# A nanobody against a Bacteroidota response regulatory domain

Our target was a response regulatory domain-containing protein from Bacteroidota. Its binding site combined helical surfaces with nearby strands and loops, mixing aromatic and charged side chains.

Target sequence: MTKLFKFFLAICLIKKKIEMNIINNKLDKIDKTILIVDDNPDYLKEMEEVVGSFGFKTIIANGQKKAEEILEHTKPDLAIYDLVMEKDDSGFILSYRTKKKYPNLPIIMISAVTSKRGMTFSLDTKLEKQWIKADVFLPKGIRYDQLHREIEKLLKM

Starting nanobody: QVQLVESGGGLVQAGGSLRLSCAASGITSSINNMGWYRQAPGKERELVAGINLIDGDLYYADSVKGRFTISRDNAKNTVYLQMNSLKPEDTAVYYCAAIRISRSFYRYWGQGTQVTVSS

The two are predicted to dock like this:
Amino acid sequence: MTKLFKFFLAICLIKKKIEMNIINNKLDKIDKTILIVDDNPDYLKEMEEVVGSFGFKTIIANGQKKAEEILEHTKPDLAIYDLVMEKDDSGFILSYRTKKKYPNLPIIMISAVTSKRGMTFSLDTKLEKQWIKADVFLPKGIRYDQLHREIEKLLKM
Amino acid sequence: QVQLVESGGGLVQAGGSLRLSCAASGITSSINNMGWYRQAPGKERELVAGINLIDGDLYYADSVKGRFTISRDNAKNTVYLQMNSLKPEDTAVYYCAAIRISRSFYRYWGQGTQVTVSS
Repeated sequence: MTKLFKFFLAICLIKKKIEMNIINNKLDKIDKTILIVDDNPDYLKEMEEVVGSFGFKTIIANGQKKAEEILEHTKPDLAIYDLVMEKDDSGFILSYRTKKKYPNLPIIMISAVTSKRGMTFSLDTKLEKQWIKADVFLPKGIRYDQLHREIEKLLKM
Repeated sequence: QVQLVESGGGLVQAGGSLRLSCAASGITSSINNMGWYRQAPGKERELVAGINLIDGDLYYADSVKGRFTISRDNAKNTVYLQMNSLKPEDTAVYYCAAIRISRSFYRYWGQGTQVTVSS
């Protein structure tokens, strides 16, 4: 009786530890917030769903002006900006202003138009990132598993 | 199109100075960044000094900080690299670079100018 009772209690305590670890892991994944900015409502909805499926909280904005309003009161953990919104350089202006306000906030720039020199690249040095005021440039057609890896890399996960 | 023409390279003794120039022509109103890269034999091209043309902020690699100065001529689309206290390890081809923003990110390079620092 005494040995069986102690064994049962040990199993129950282990089970509770396992359940608590699972809950803590889910909470850790939810604690990061990603700002997504694009003037295309269908793309915003798709990106919100995709980034949410990675376990992140999301904030969306439908343009540069709305994003700047959000940033006055909210600091996300990472931002994803479309380059062409209200203007052909709206995403770059937004990235510049974001980095002036939050110098260490990682920014991914996304464009439908790839340059002739290639669009997918990371700025490899801290100096280049500071000079250009962005971290990574990706095409809109990037695979979502690759996007997930770039986000985790920039968040140091 | 943007074209970049470097000048001012050459041979100099260690401890000497050189001034590089880069003149930009073409569609220059949308250039947001200008800077200098260098590439030594067998090494990757690296950013040495940069200027952000939106706010005028200056950026330097640690290896050149205090020795090199980037500047611009606002009346002309020209940037300069003043290189003082030159060392043999500064020997490289120096490239002017520009970033233009218009619906996409465009990066332009000059032809390069050789800098050789003898010991």

Every structure and binding effect here was computed, and none was measured. Residues are numbered sequentially along each chain, not by an antibody scheme. Each trial changed the best binder so far, which we call the parent.

## Contacts from CDR2 and CDR3

In trial 1, I to F at position 99 left a much weaker predicted binder. In CDR3, the isoleucine had rested against target I132. The phenylalanine met target L127 and E128 instead, the pose shifted, and binder N33 lost its hydrogen bond to the target W131 backbone. The ring was probably too bulky.

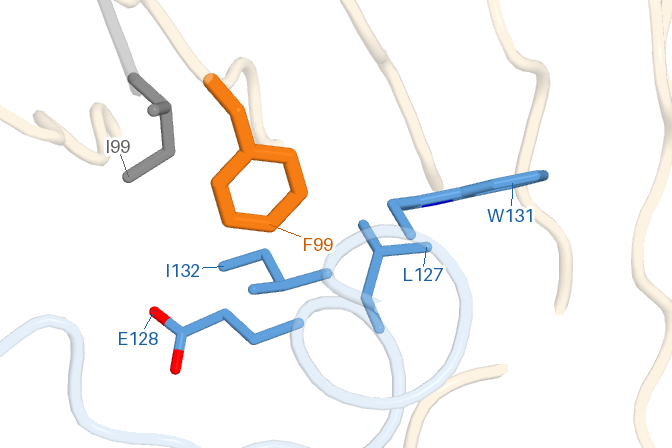
I to F at position 99, with the old side chain gray, the new one orange, and target L127, E128, W131 and I132 blue. These views use one predicted model apiece and draw its polar contacts as dashes; the discussion ignores those that don't recur across predictions.

Trial 2 paired I to K at position 51 with S to L at 102, and was predicted to render the binder far less potent. The backbone of binder I51 had hydrogen-bonded to target W131, while S102 only grazed target D88. The variant could not be placed reliably, and either change might have been responsible.

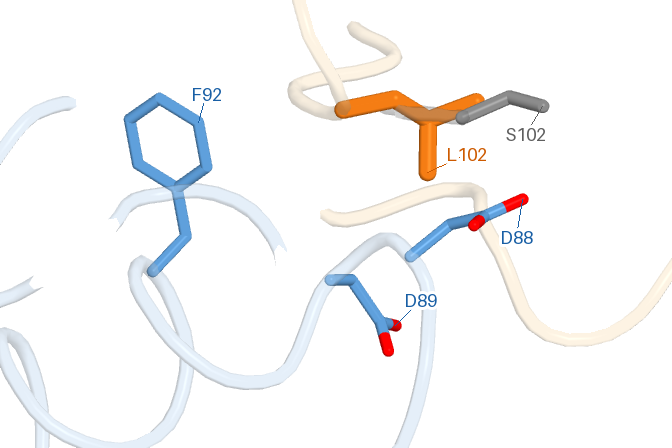
S to L at position 102, near target D88, D89 and F92.

In trial 3, the variant with Y to H at position 59 showed poorer predicted binding. This CDR2 tyrosine had lain against target Q130 and W131 and hydrogen-bonded to K133. Histidine met L127 in a shifted pose, and binder N33, I51 and N52 lost their bonds to W131. The larger ring may have helped hold that arrangement.

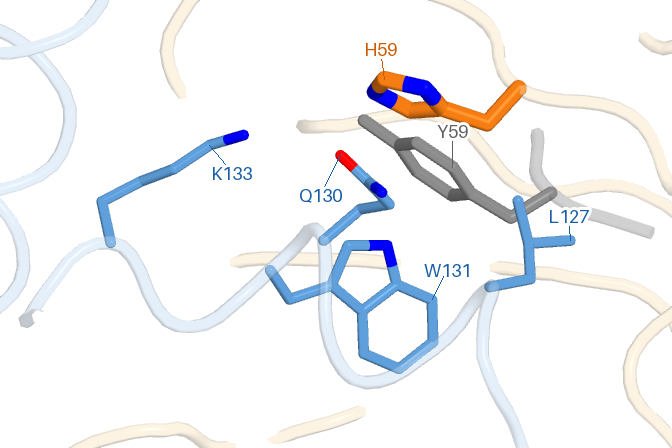
Y to H at position 59, with target L127, Q130, W131 and K133.

With I to A at position 54 and R to Y at 103 in trial 4, the predicted grip loosened. Alanine lost the isoleucine's contact with target Y96. Tyrosine still touched target V84, but gave up the arginine's salt bridge and backbone bond to D88. Either loss could have mattered.

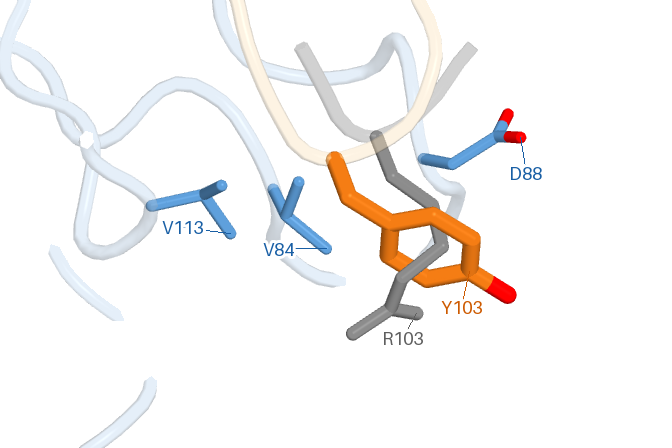
R to Y at position 103, with target V84, D88 and V113.

## CDR1 and target W131

Trial 5, G to L at position 35 with S to A at 104, left a far weaker binder in the prediction. Binder G35 had just brushed target W131, and S104 had hydrogen-bonded to the target V113 backbone. Alanine has no hydroxyl for that bond, but no dependable complex emerged to show what happened.

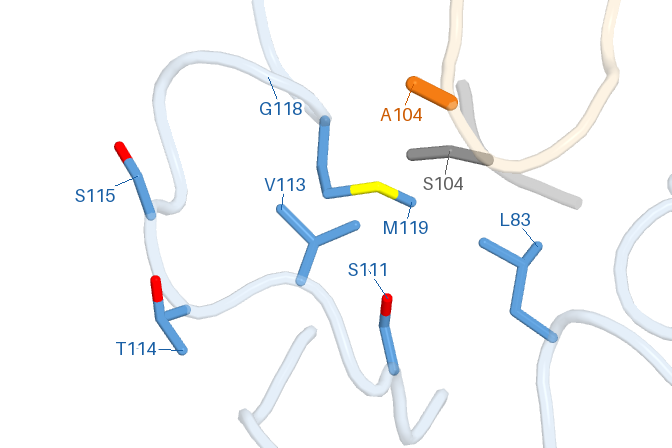
S to A at position 104, with target residues including S111, V113 and G118.

Trial 6 combined G to D at position 35 with D to N at 57, which was expected to make the binder much less potent. Binder D57 had been only marginally in contact with target K100. The variant removed that charge and put another beside target W131, and its placement was again uncertain.

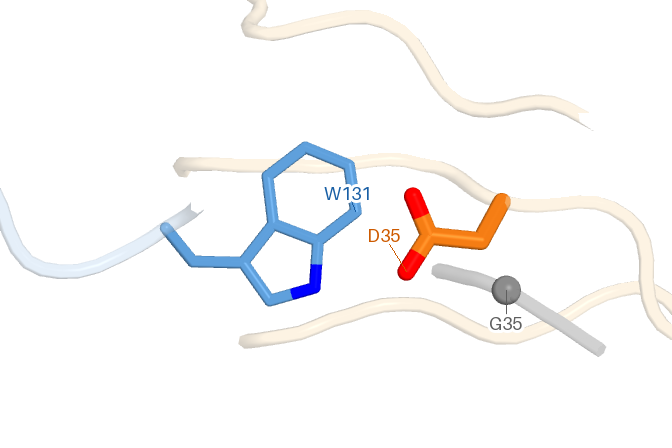
G to D at position 35, beside target W131.

The trial 7 variant, G to I at position 35 alone, showed far poorer predicted binding. It too had no trustworthy pose. Since leucine, aspartate and isoleucine all accompanied large losses here, we can infer that glycine's lack of a side chain left room for target W131.

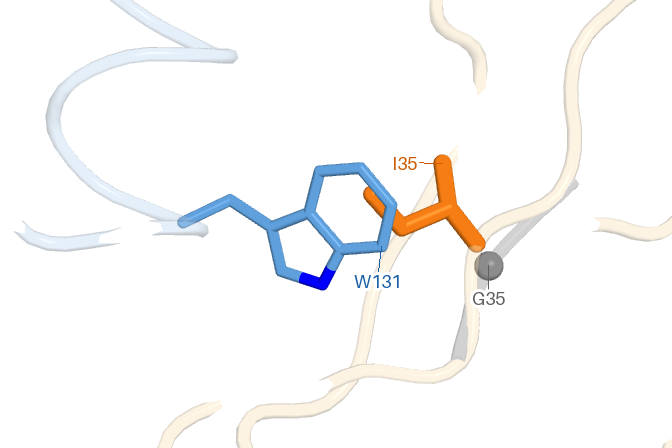
G to I at position 35, laid onto the parent's pose beside target W131.

With N to K at position 33 in trial 8, the modelled grip loosened sharply. The asparagine had nestled against target W131 and I132 and hydrogen-bonded to the W131 backbone. No convincing pose was found, but a long, charged lysine seems a poor substitute for a short amide there.

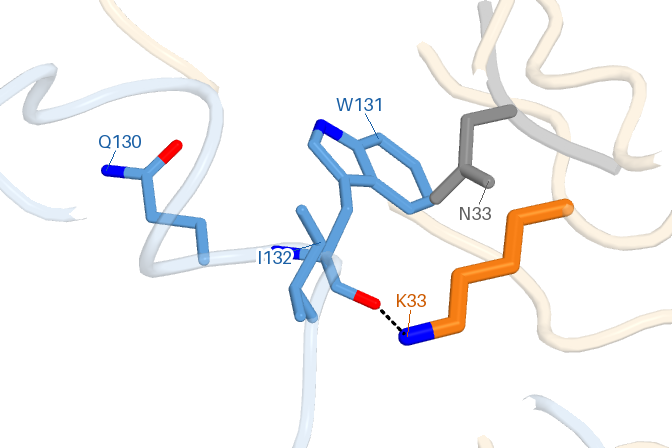
N to K at position 33, with target Q130, W131 and I132.

In trial 9, M to A at position 34 with S to D at 102 left a predicted binder about as good as the parent. Position 34 bonded to target W131 through its backbone, which alanine did too. The aspartate sat near the like charge of target D88, while binder F105 and R107 gained contacts, perhaps offsetting it. The starting design remained the parent.

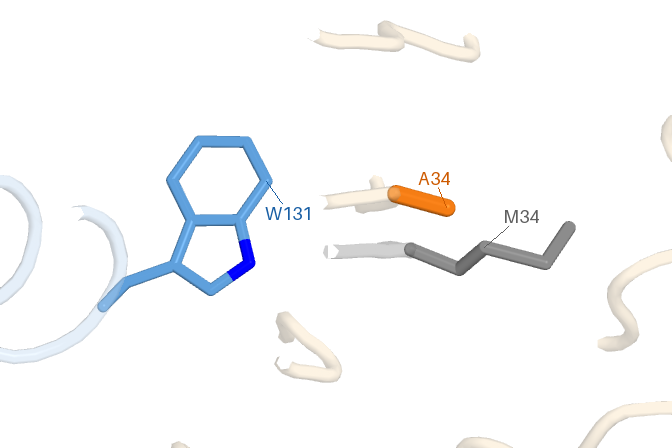
M to A at position 34, beside target W131.

## CDR3 along the target's loops

In trial 10, I to V at position 101 was predicted to render the binder more potent. Valine, one carbon smaller, kept the contacts with target D89 and F92. Binder N32 gained a hydrogen bond to D89, I54 reached target I93, and Y59 switched its bond from target K133 to Y96, although S104 left target V113. The smaller side chain may have let the loops settle better. This variant became the parent.

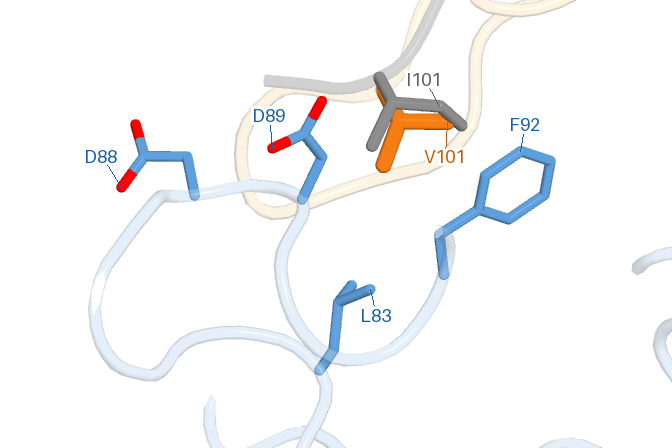
I to V at position 101, with target L83, D88, D89 and F92.

The trial 11 variant, Y to L at position 106, showed much poorer predicted binding. Neither residue touched the target consistently, so direct contacts did not explain this. Binder N33 and Y37 lost interactions with target W131, suggesting that the tyrosine supported the binder's shape.

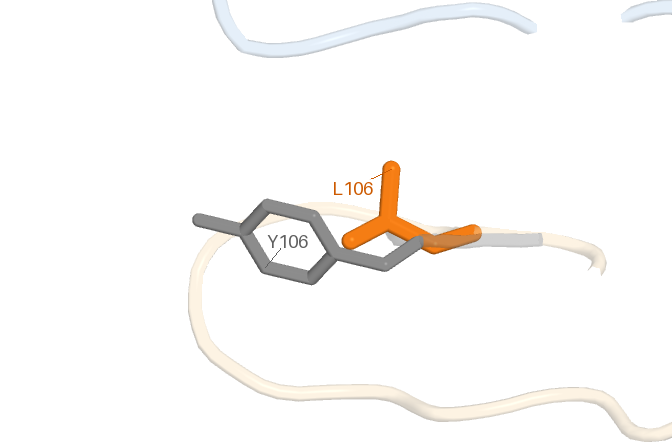
Y to L at position 106, with no target residue close enough to draw.

With R to S at position 103 and F to L at 105 in trial 12, the computed grip tightened. Serine gave up the salt bridge to target D88 and made only glancing contacts. Leucine kept the phenylalanine's contacts with target F92, M119, F121 and F137, and its backbone now hydrogen-bonded to G118 and T120. That pairing may have outweighed the lost bridge, though neither change was tested alone. Both were carried into the new parent.

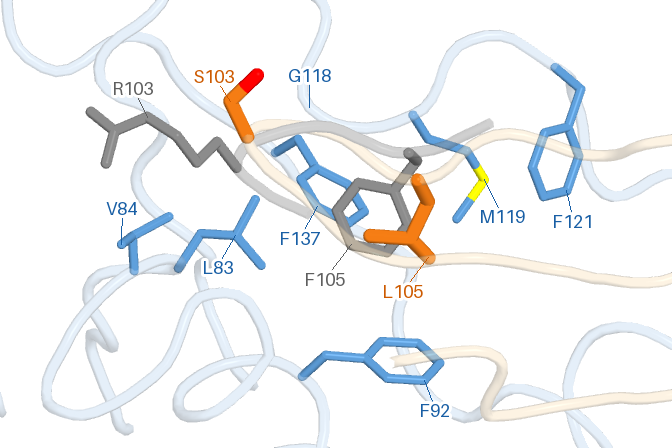
F to L at position 105 and R to S at 103, with target residues including V84, F92, M119, F121 and F137.

In trial 13, V to K at position 101 left a far weaker predicted binder. Lysine still touched target F92, but left D89 and bonded to the I132 backbone. Binder N32 and I54 lost F92, and N52 lost its bond to target W131. Even with an aspartate nearby, this spot seemed to prefer something compact and nonpolar.

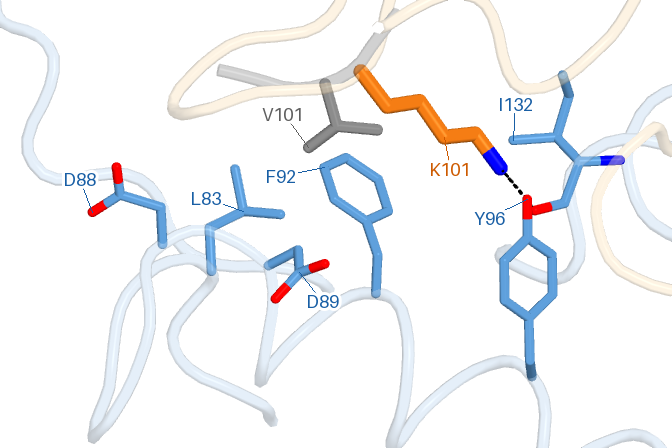
V to K at position 101, with target residues including D89, F92 and I132.

## CDR2 and CDR3 around the target's aromatic residues

Trial 14 joined N to V at position 52 with L to F at 105, and was predicted to render the binder far less potent. Valine touched target Y96 and W131 but lacked the asparagine's bond to the W131 backbone. Phenylalanine kept the hydrophobic contacts and added target I132, yet lost the backbone bonds to G118 and T120.

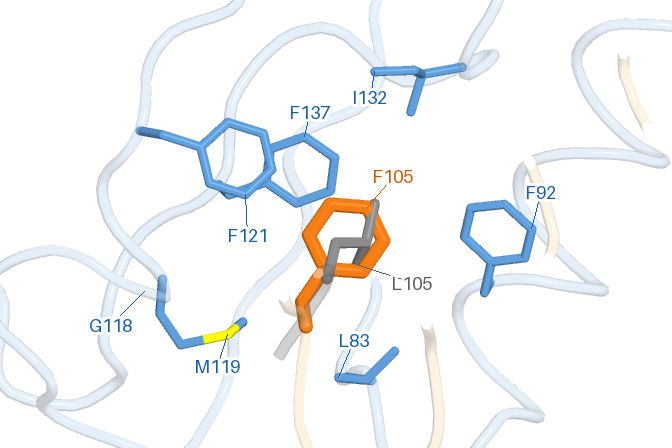
L to F at position 105, with target residues including F92, G118, M119, F121 and F137.

In trial 15, the variant with N to V at position 52 alone showed far poorer predicted binding. Valine stayed against target Y96, but its side chain could not hydrogen-bond to the W131 backbone, which probably explained the loss. This change could therefore have accounted for trial 14 by itself.

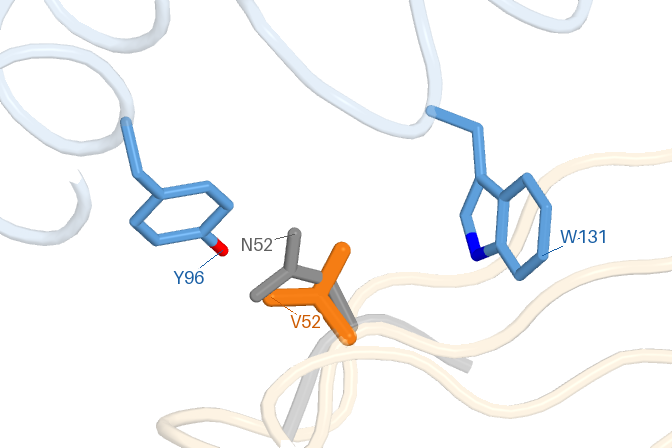
N to V at position 52, with target Y96 and W131.

With S to R at position 103 and Y to L at 106 in trial 16, the predicted grip loosened greatly. Arginine restored the salt bridge to target D88, but leucine lost the contact that Y106 made with target T120 in this parent. The pose shifted, and binder Y37 lost its bond to target E128. Given trial 11, we cannot blame the arginine alone.

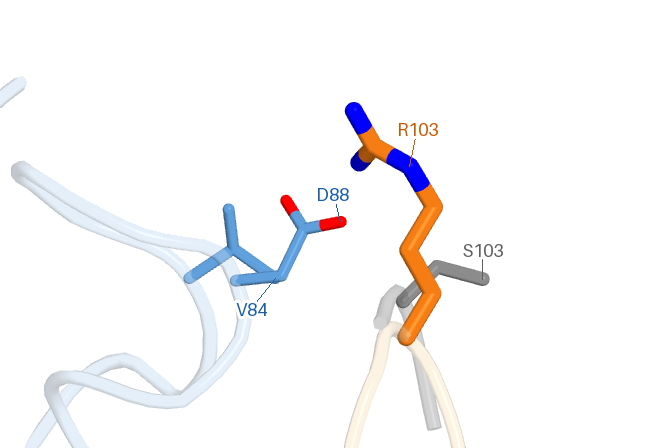
S to R at position 103, with target V84 and D88.

Trial 17, V to L at position 101 with Y to L at 106, left a much weaker modelled binder. Binder L101 kept target F92 but traded D89 for I132, and L106 lost T120. The pose moved, breaking the bond from binder N33 to target W131. The change at 106 again obscured its partner's effect.

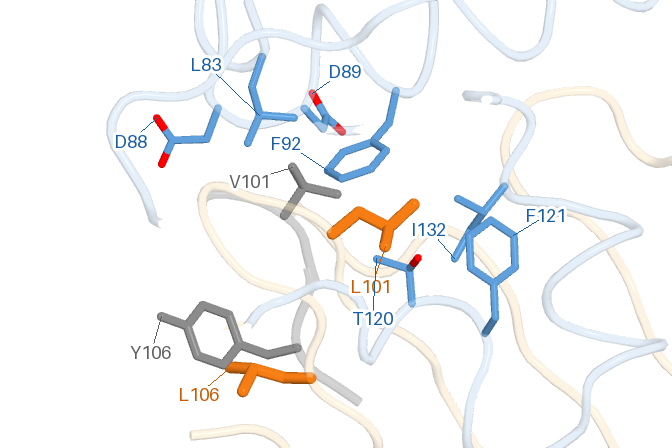
V to L at position 101 and Y to L at 106, with target residues including D89, F92, T120 and I132.

Trial 18 combined L to F at position 105 with Y to L at 106, and was expected to render the binder far less potent. Both original residues had engaged target T120, one by backbone bonding and one by packing. With no reliable pose for the variant, contacts could not separate their effects.

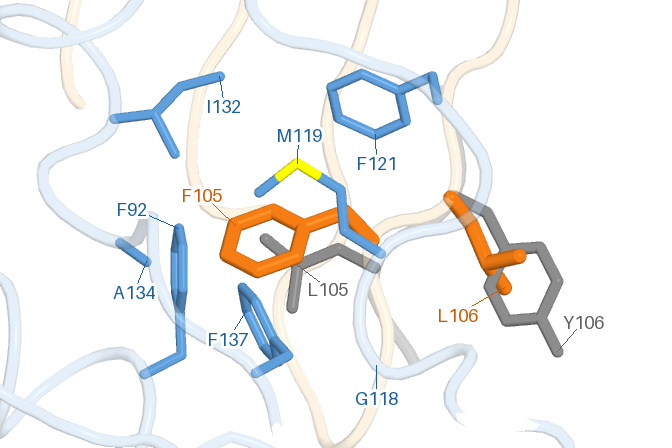
L to F at position 105 and Y to L at 106, laid onto the parent's pose near target residues including F92, M119 and F121.

## What this target wants

The best design came from trial 12, carrying I to V at position 101, R to S at 103 and F to L at 105. It was predicted to bind far better than the start, with a confidently modelled interface.

Final nanobody: QVQLVESGGGLVQAGGSLRLSCAASGITSSINNMGWYRQAPGKERELVAGINLIDGDLYYADSVKGRFTISRDNAKNTVYLQMNSLKPEDTAVYYCAAIRVSSSLYRYWGQGTQVTVSS

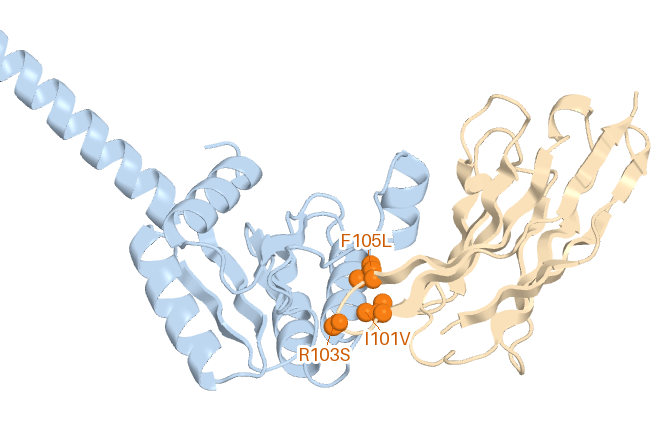
The final complex, with the target pale blue, the binder pale orange, and side chains that differ from the start as orange spheres.

The predictions favored a binder built around target W131. Asparagines at binder positions 33 and 52 bonded to its backbone, glycine at 35 apparently left it room, and Y59 and framework residues Y37 and L47 lay against it. Nearby in the model, binder I54 covered target F92, I93 and Y96, while D55 and D57 paired with target K100, and R107 with target E128.

In CDR3, the predictions favored modest aliphatic side chains: isoleucine at 99, valine at 101 and, together with serine at 103, leucine at 105, whose backbone paired with target G118 and T120. They also favored keeping tyrosine at 106, whereas the salt bridge to target D88 appeared dispensable. They argued against adding a side chain at 35, lysine at 33 or 101, valine at 52, histidine at 59, phenylalanine at 99 and leucine at 106.